Antibody Fv design against an Emiliania huxleyi peptidylprolyl isomerase

Target, peptidylprolyl isomerase (possibly a single domain): TAPGFKYKFLREGGGEKPQPFQKVFVHYTGYLTDGTRFDTSYKPSYKADLKGAEEPFGFRLNKGKVISGWEGIVSGMTVGQRVVVYIPPEYAYGEQGAGSKIPPNSPLVFYMELVKL

Starting Fv, with each chain numbered sequentially: VH: DVQLQESGPSLVKPSQTLSLTCSVTGDSGEVIRWSWIRKFPGNRLEYMGFVDVLEIIGYNPSLKSRISITRDTSKNQYYLDLNSVTTEDTATYYCANTENGYWGQGTLVTVSA VL: DIVLTQSPATLSVTPGNSVSLSCRASQSVSSYLHWYQQKSHESPRLLIKYASTLESGIPSRFSGSGSGTDFTLSINSVETEDFGMYFCQQDLKFPLTFGGGTKLEIK

Folding the sequences together gives this model.
Amino acid sequence: TAPGFKYKFLREGGGEKPQPFQKVFVHYTGYLTDGTRFDTSYKPSYKADLKGAEEPFGFRLNKGKVISGWEGIVSGMTVGQRVVVYIPPEYAYGEQGAGSKIPPNSPLVFYMELVKL
Amino acid sequence: DVQLQESGPSLVKPSQTLSLTCSVTGDSGEVIRWSWIRKFPGNRLEYMGFVDVLEIIGYNPSLKSRISITRDTSKNQYYLDLNSVTTEDTATYYCANTENGYWGQGTLVTVSA
Amino acid sequence: DIVLTQSPATLSVTPGNSVSLSCRASQSVSSYLHWYQQKSHESPRLLIKYASTLESGIPSRFSGSGSGTDFTLSINSVETEDFGMYFCQQDLKFPLTFGGGTKLEIK
């Protein structure tokens, strides 16, 4: 992984490794280093037909749909792995930050699980 | 199942350091944060702080430099040190993982001369 | 810090009747609001997470609703084992904060 990353696997998977450009599905919770949570996939959907359902977040690898720190970590996971990762700002939202929740130059901490491909 | 259990002294003198241990059993990769929370007389709860699996820490600003939370992974334990206590620190202290709703049984610590 | 204000402070109810407990946040917490029950000499027990999701093992007479700043915990047909303290808790912004609690007691 790139310099400045820290990570620890909490549970080893046994499943497939994703291929380049493959759609993957992850569960995650994202924190600032002070402990503030800015996002989670465990929050239930408010759509009427999904009431309370937790939906993993789906995205296609290598298409720029997520921060580059995610691209690096998720491409190296296998289905069923759980990881906690510290992502330096350069591989997250950089000097600009993101909206009101992620200030400029914020490192991020993610809990992630690769759920399925 | 994950179990958390607090241990430490029940009586601490003013100006000393309150030191508590949380022992964790049954964790199979579910717990990413270990937190300390206290409940004052009168039922007010205060989140004190956390340490996570990457050793990142976060402390409630209300406790400033008085608090230290550390862990020993070889013993499956994490620790609270609260310096310079006063009678206002009398409370029931819990170790917890709030993300999954796991709480220890709590330990009452009285600060008295 | 985000202040959570619970009302009423005490709620007296006859078993079999239904009640609603209020939690109001000083600023939006989106749906990052959770409900706990705490009986005398016991640890807090998580009932509802993310405003409305019932924890496994919690009776279906408990339900939660709301988002943003106004949240409600409802207990349909209160049973004698339901008496105790109820707290709301937010975990959107650090430090995590708790409401002052509502005591549910027998009328």
């Amino acid at each position: 992984t790139a310099p400045g990353f820290k990570y620890k696997f909490l549970r080893e998977g046994g499943g497939e490794k994703p291929q380049p450009f493959q759609k993957v599905f992850v569960h995650y919770t994202g924190y600032l280093t002070d402990g503030t949570r800015f996002d989670t996939s465990y929050k239930p959907s408010y759509k009427a037909d999904l009431k309370g359902a937790e939906e993993p977040f789906g995205f296609r690898l290598n298409k720029g749909k997520v921060i580059s720190g995610w691209e690096g970590i998720v491409s190296g996971m296998t289905v069923g792995q759980r990881v906690v990762v510290y992502i330096p700002p350069e591989y997250a939202y950089g000097e600009q930050g993101a909206g009101s929740k992620i200030p400029p130059n914020s490192p991020l901490v993610f809990y992630m699980e690769l759920v399925k491909l | 199942d994950v179990q958390l259990q607090e241990s430490g002294p029940s009586l601490v003198k003013p100006s000393q350091t309150l030191s508590l241990t949380c022992s964790v059993t049954g964790d199979s990769g579910e717990v990413i944060r270990w937190s300390w929370i206290r409940k004052f007389p009168g039922n007010r709860l205060e989140y004190m702080g956390f340490v996570d699996v990457l050793e990142i820490i976060g402390y409630n600003p209300s406790l400033k430099s008085r608090i230290s939370i550390t862990r020993d992974t070889s013993k499956n334990q994490y620790y609270l040190d609260l310096n310079s206590v006063t009678t206002e620190d009398t409370a029931t202290y819990y170790c917890a993982n709030t993300e999954n709703g796991y709480w220890g049984q709590g330990t009452l610590v009285t600060v008295s001369a | 810090d985000i202040v959570l204000t619970q009302s009423p402070a005490t709620l007296s109810v006859t078993p079999g009747n239904s009640v609603s407990l209020s939690c109001r946040a000083s600023q939006s917490v989106s749906s990052y609001l959770h409900w706990y029950q705490q009986k005398s000499h016991e640890s807090p027990r998580l009932l509802i997470k993310y405003a409305s999701t019932l924890e496994s093992g919690i009776p279906s007479r408990f339900s939660g609703s709301g988002s943003g700043t106004d949240f409600t915990l409802s207990i349909n047909s209160v049973e004698t084992e339901d008496f105790g303290m109820y707290f709301c808790q937010q975990d959107l912004k650090f430090p995590l904060t708790f409401g002052g609690g509502t005591k549910l007691e027998i009328k």

All structures and effects on binding described here are computed, not measured.

Trial 1. With glutamine in place of heavy-chain Glu99, predicted binding is essentially unchanged, and the starting design remains the template. Both side chains only graze target Tyr31 from CDR-H3, so the charge appears to contribute little in this setting. Heavy-chain Leu54 gains a backbone hydrogen bond to target Lys6, without evident benefit.

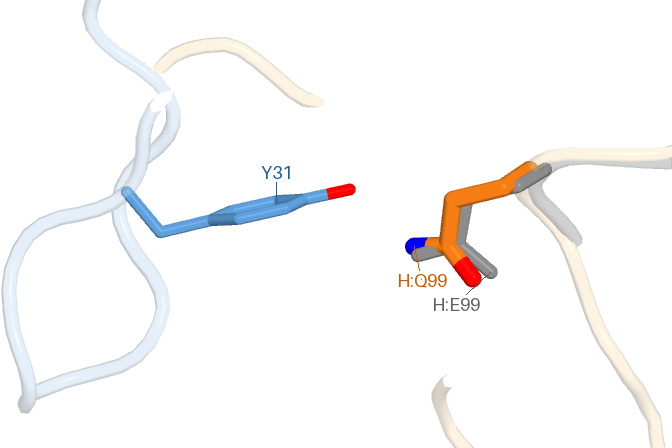
Glutamine in place of heavy-chain Glu99 near target Tyr31, with the old side chain gray, the new one orange and target residues blue. The close-ups each come from a single predicted structure, whose polar contacts are dashed; the text counts only contacts that most of the models share.

Trial 2. Glutamate in place of heavy-chain Arg33, aspartate in place of light-chain Tyr50 and threonine in place of light-chain Leu92 are together strongly disfavored by the calculation. In the template, Arg33 lies against target Tyr31 and hydrogen-bonds to the Gly35 backbone. Tyr50 hydrogen-bonds to target Arg37 and covers it along with Thr40, Tyr42, Lys43 and Pro44, while Leu92 pairs backbone to backbone with Arg37. The variant cannot be placed reliably. Losing the broad tyrosine ring may matter, but the replacements cannot be separated.

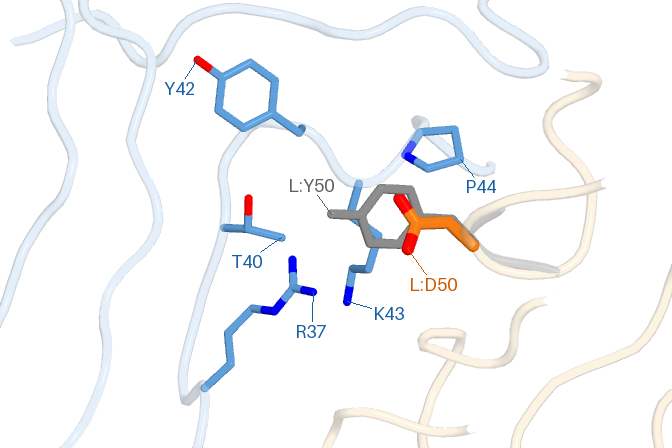
Aspartate in place of light-chain Tyr50, overlaid on the template's pose, with target Arg37, Thr40, Tyr42, Lys43 and Pro44.

Trial 3. Histidine in place of heavy-chain Arg33, alanine in place of heavy-chain Glu99 and glycine in place of light-chain Ser31 make predicted binding much weaker. Histidine only brushes target Tyr31 and lacks the hydrogen bond to Gly35. Alanine and glycine give up marginal contacts with target Tyr31 and Lys43, respectively. Elsewhere, heavy-chain Gly29 loses its backbone hydrogen bond to target Arg82, and light-chain Tyr50 leaves target Thr40.

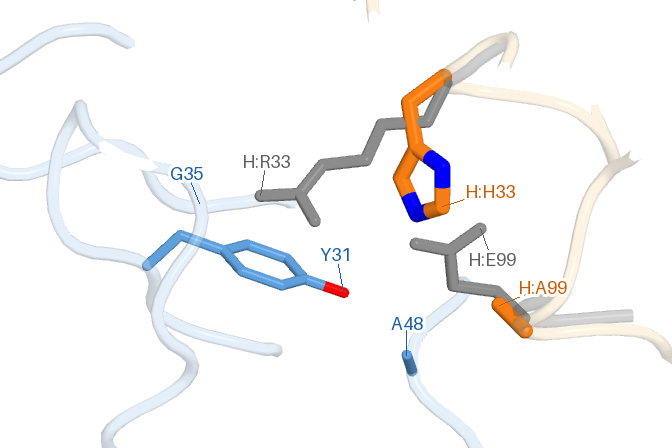
Histidine and alanine in place of heavy-chain Arg33 and Glu99, with target Tyr31, Gly35 and Ala48.

Trial 4. Isoleucine in place of heavy-chain Val53 leaves predicted binding about level, and the template stays. This CDR-H2 position rests on target strand residues Leu10 and Val84, and the longer side chain also reaches Lys8. Heavy-chain Ile56 gains contact with target Tyr86, but the bond from heavy-chain Gly29 to target Arg82 disappears, so gains and losses may cancel.

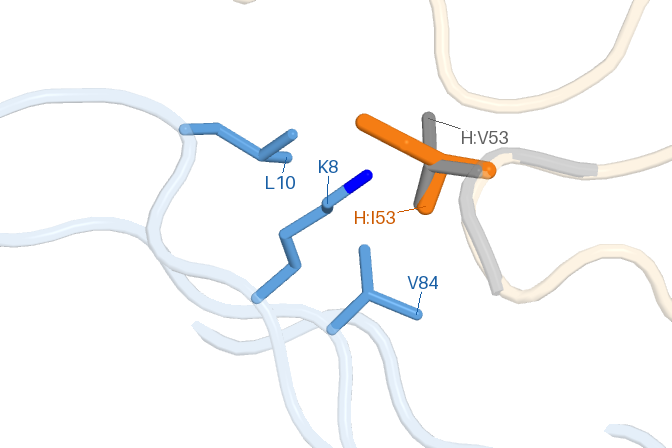
Isoleucine in place of heavy-chain Val53, with target Lys8, Leu10 and Val84.

Trial 5. This variant has threonine in place of heavy-chain Arg33, tryptophan in place of heavy-chain Leu54 and lysine in place of light-chain Phe94. The calculation strongly disfavors it. Leu54 normally nestles against target Lys6, Tyr7, Val84, Val85 and Tyr86, where tryptophan may be too bulky. Phe94 lies along the target loop from Asp34 to Thr36, with a backbone hydrogen bond to Thr36. No dependable pose emerges to show which replacement matters most.

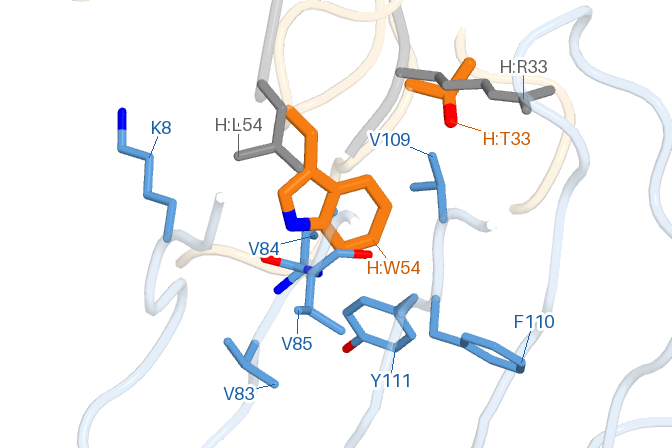
Tryptophan and threonine in place of heavy-chain Leu54 and Arg33, overlaid on the template's pose, with target residues including Lys8, Val84, Val109 and Tyr111.

Trial 6. With valine in place of heavy-chain Arg33, predicted binding is weaker. Valine makes no lasting target contact, forfeiting both the packing on Tyr31 and the hydrogen bond to Gly35. Heavy-chain Gly29 also lets go of target Arg82, and light-chain Tyr50 stops packing against target Arg37. This single replacement shows that position 33 matters in itself, probably through arginine's combination of reach and a flat, hydrogen-bonding tip.

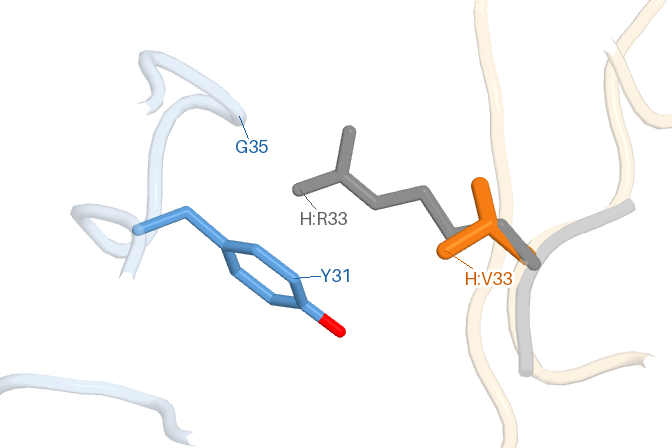
Valine in place of heavy-chain Arg33, with target Tyr31 and Gly35.

Trial 7. Threonine in place of heavy-chain Arg33, tyrosine in place of heavy-chain Leu54 and asparagine in place of light-chain Asp91 give far weaker predicted binding. Asp91 forms a salt bridge with target Arg37, which neutral asparagine cannot reproduce. The variant also shortens position 33 and puts a ring where leucine fits the target's strands. Any of these could contribute, and the modelled pose is too uncertain to decide.

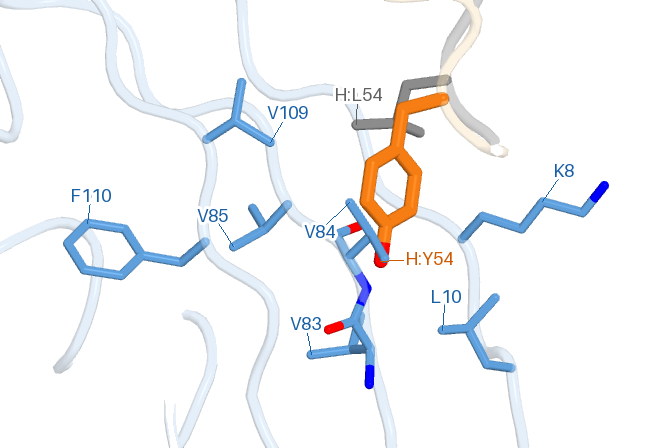
Tyrosine in place of heavy-chain Leu54, overlaid on the template's pose, with target residues including Lys8, Leu10, Val84 and Val109.

Trial 8. Asparagine in place of heavy-chain Gly29, proline in place of heavy-chain Leu54 and arginine in place of light-chain Ser31 are heavily disfavored by the calculation, although Arg33 is retained. Proline could distort CDR-H2 and remove leucine's packing, arginine brings positive charge near target Lys43, and asparagine might disturb the backbone bond to target Arg82. Without a trustworthy pose, these remain conjectures.

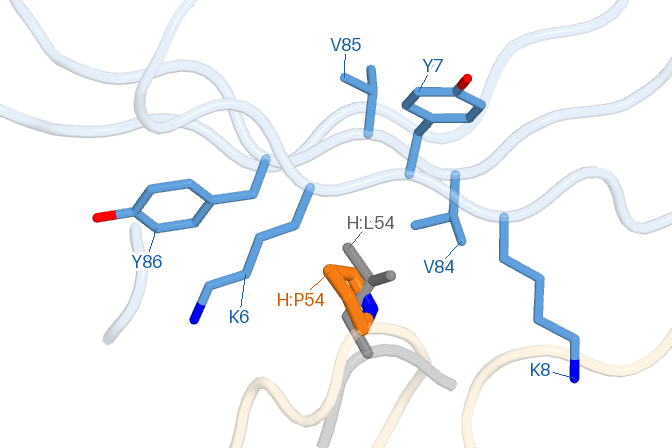
Proline in place of heavy-chain Leu54, with target Lys6, Tyr7, Lys8, Val84, Val85 and Tyr86.

Trial 9. With lysine in place of heavy-chain Arg33, threonine in place of heavy-chain Leu54 and aspartate in place of light-chain Ser30, predicted binding is much weaker. Lysine still rests on target Tyr31 but lacks the bond to Gly35. Threonine keeps only target Val84 from leucine's broad footprint. Aspartate forms new salt bridges with target Lys43 and Lys101, which apparently cannot offset the losses.

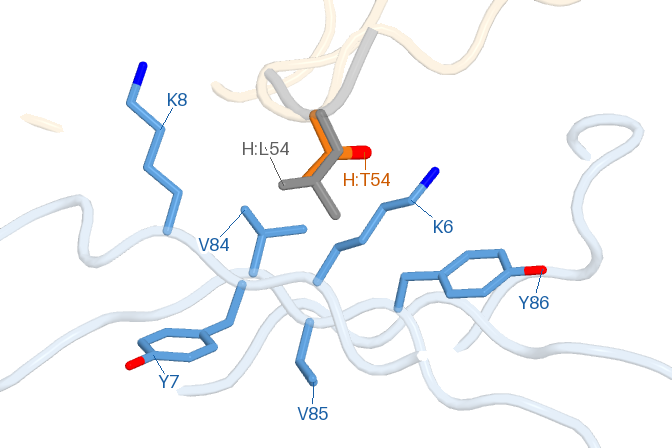
Threonine in place of heavy-chain Leu54, with target Lys6, Tyr7, Lys8, Val84, Val85 and Tyr86.

Trial 10. Threonine in place of light-chain Ser31 is neutral in the calculation, so the starting design is still the template. Either residue only skims target Lys43 from CDR-L1, and the extra methyl group finds no new partner.

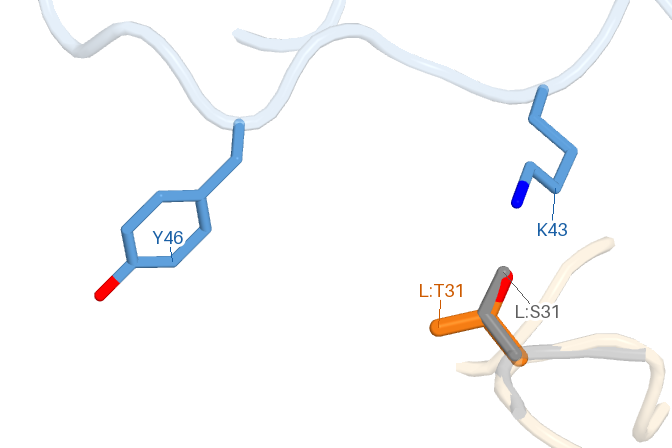
Threonine in place of light-chain Ser31, with target Lys43 and Tyr46.

Trial 11. Tyrosine in place of light-chain Leu96 is favored by the calculation, and the variant becomes the template. Leucine at this CDR-L3 position has no consistent target contact. Tyrosine packs against target Gly35 and hydrogen-bonds to its backbone, while light-chain Asp91 gains packing with target Arg37. Glycine leaves its backbone accessible, which probably suits a long ring tipped with a hydroxyl.

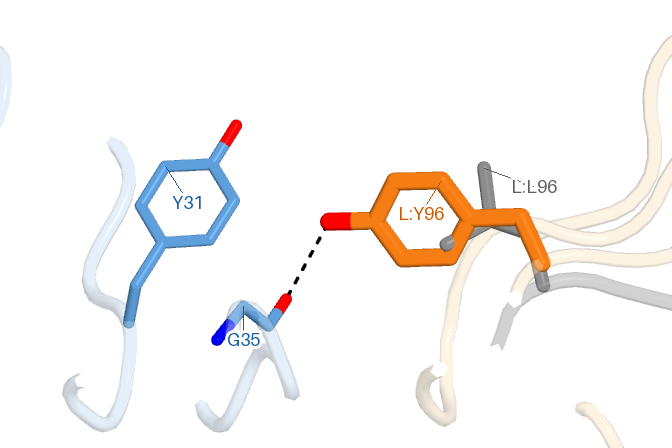
Tyrosine in place of light-chain Leu96, with target Tyr31 and Gly35.

Trial 12. The heavy chain receives glutamate in place of Arg33, threonine in place of Val53 and valine in place of Ile56. Predicted binding is far weaker than for the new template. Glutamate trades packing on target Tyr31 for a salt bridge with Arg37. Threonine keeps target Leu10 but loses Val84, and valine touches target Thr33 instead of Val109. Target Arg37 also gains bonds to heavy-chain Glu99 and light-chain Tyr96, while losing its hydrogen bond to light-chain Tyr50. The added polar contacts seem a poor exchange for the lost packing.

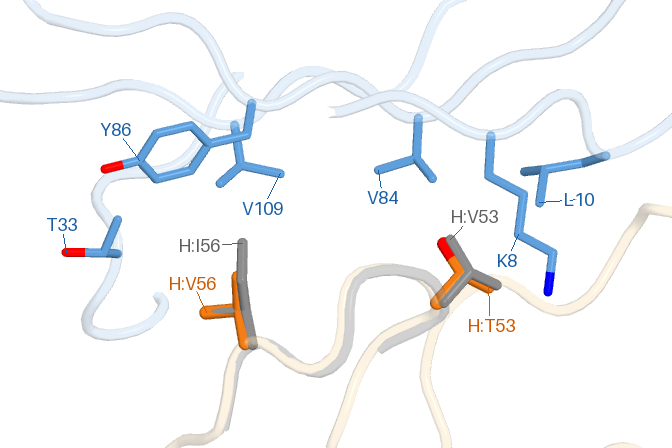
Threonine and valine in place of heavy-chain Val53 and Ile56, with target residues including Leu10, Thr33, Val84 and Val109.

Trial 13. Isoleucine in place of heavy-chain Glu99 makes no appreciable difference to predicted binding and is not carried forward. Like glutamate and glutamine, it makes only glancing contact with target Tyr31. A salt bridge appears between light-chain Lys49 and target Glu54, with no clear benefit.

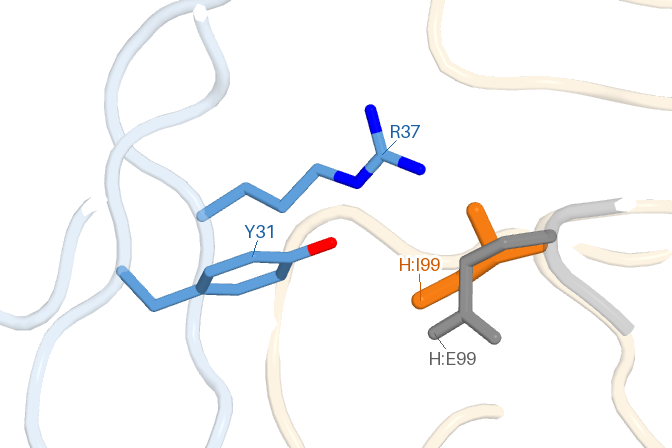
Isoleucine in place of heavy-chain Glu99, with target Tyr31 and Arg37.

Trial 14. Leucine in place of heavy-chain Phe50, aspartate in place of heavy-chain Leu54 and tyrosine in place of light-chain Phe94 are strongly disfavored by the calculation. In the template, both phenylalanines cover target Asp34 and Gly35. The variant finds no reliable pose. Putting a charge into leucine's largely nonpolar site is a plausible cause, though the altered cover over the target loop could also contribute.

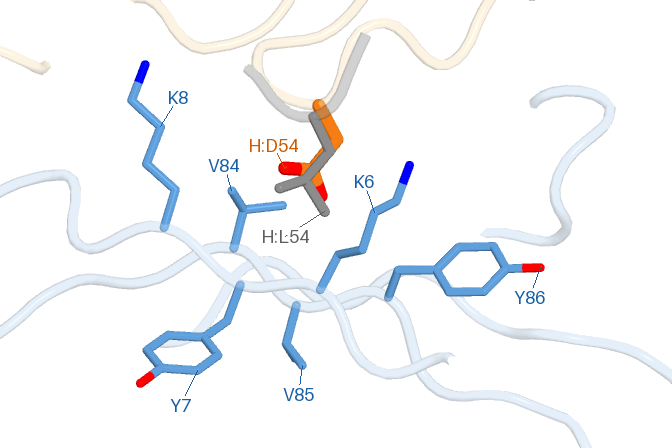
Aspartate in place of heavy-chain Leu54, with target Lys6, Tyr7, Lys8, Val84, Val85 and Tyr86.

Trial 15. The heavy chain receives lysine in place of Gly29, aspartate in place of Glu30 and alanine in place of Gly58. Predicted binding is stronger, and all three enter the template alongside light-chain Tyr96. Whereas Glu30 hardly reaches target Arg82, aspartate packs against and forms salt bridges with both Arg11 and Arg82. Lysine lies against target Arg11, replacing glycine's backbone bond to Arg82, and alanine makes firmer contact with target Asp34. Heavy-chain Asp27 and Glu99 gain salt bridges with target Arg11 and Arg37, respectively. Some packing is lost at target Leu10, Asp34 and Lys43. Better charge pairing by CDR-H1 may explain the gain, but no replacement is tested alone.

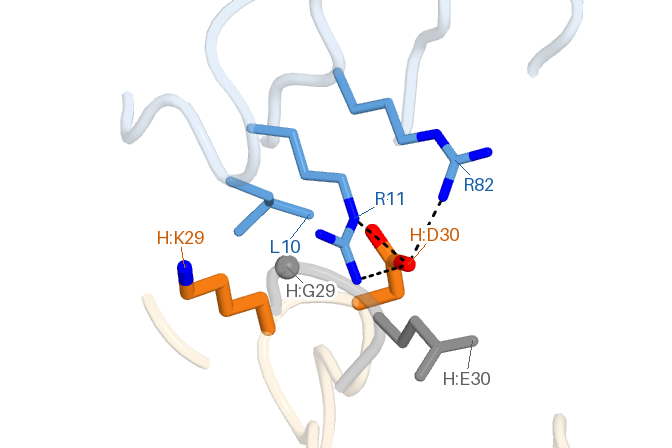
Aspartate and lysine in place of heavy-chain Glu30 and Gly29, with target Leu10, Arg11 and Arg82.

Trial 16. Isoleucine in place of heavy-chain Val53, now on the updated template, leaves predicted binding much the same, and valine stays. Isoleucine keeps target Val84 and adds Lys8. Heavy-chain Arg71 is no longer close to the like charge of that lysine, but heavy-chain Asp30 loses its packing on target Arg11.

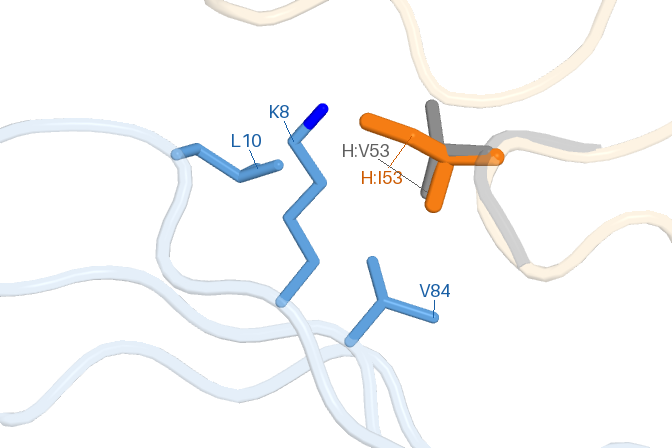
Isoleucine in place of heavy-chain Val53, with target Lys8, Leu10 and Val84.

Trial 17. Aspartate in place of heavy-chain Glu55 is neither favored nor disfavored by the calculation, and the template is kept. Although next to heavy-chain Leu54, neither acidic residue holds a contact with the target.

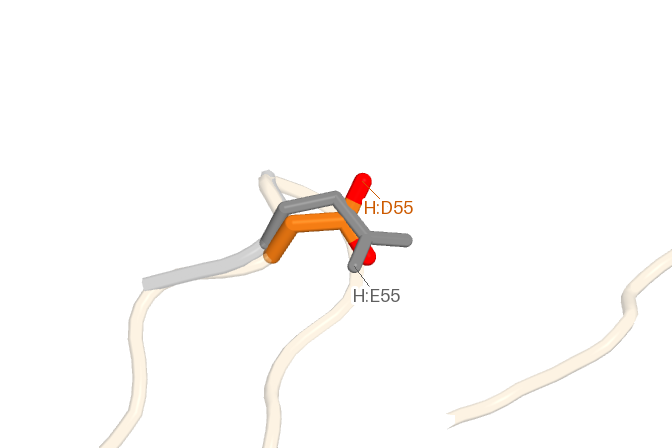
Aspartate in place of heavy-chain Glu55, with no target residue near enough to be drawn.

The best design is the template from trial 15, carrying light-chain Tyr96 and heavy-chain Lys29, Asp30 and Ala58. Its interface is modelled with confidence, and its predicted binding is far stronger than that of the starting design.

Final Fv: VH: DVQLQESGPSLVKPSQTLSLTCSVTGDSKDVIRWSWIRKFPGNRLEYMGFVDVLEIIAYNPSLKSRISITRDTSKNQYYLDLNSVTTEDTATYYCANTENGYWGQGTLVTVSA VL: DIVLTQSPATLSVTPGNSVSLSCRASQSVSSYLHWYQQKSHESPRLLIKYASTLESGIPSRFSGSGSGTDFTLSINSVETEDFGMYFCQQDLKFPYTFGGGTKLEIK

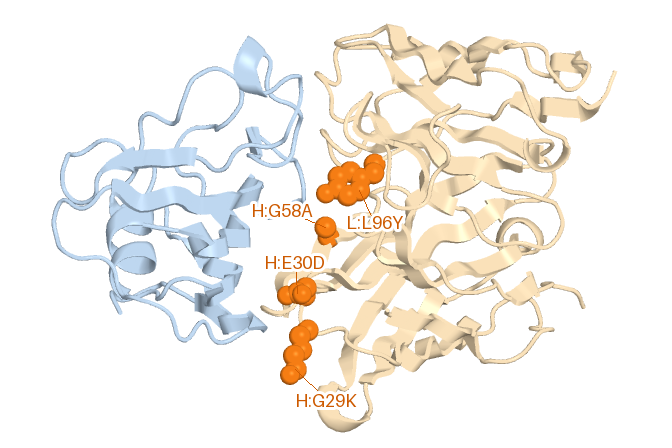
The final complex, with the target pale blue, the binder pale orange and side chains that differ from the start as orange spheres.

Against this target, the predictions favor aromatic cover for the loop around Gly35, supplied by heavy-chain Phe50 and light-chain Phe94 and Tyr96, with Tyr96 also bonding to the target backbone. Light-chain Tyr32 and Tyr50 cover the stretch from target Arg37 to Lys43. The target's strands around Val84 appear to suit aliphatic side chains: heavy-chain Ile32, Leu54, Ile56 and either valine or isoleucine at 53. Acidic residues pair with the target's arginines, heavy-chain Asp27 with Arg11, Asp30 with Arg11 and Arg82, and both heavy-chain Glu99 and light-chain Asp91 with Arg37.

The predictions also favor keeping heavy-chain Arg33 against target Tyr31, despite its nearness to the like charge of target Arg37. Every variant lacking Arg33 or Leu54 is disfavored, although only valine at 33 is tested alone. Conservative replacements at heavy-chain 55 and light-chain 31 offer little. The main thing to avoid, by these calculations, is giving up established packing, even in exchange for new salt bridges.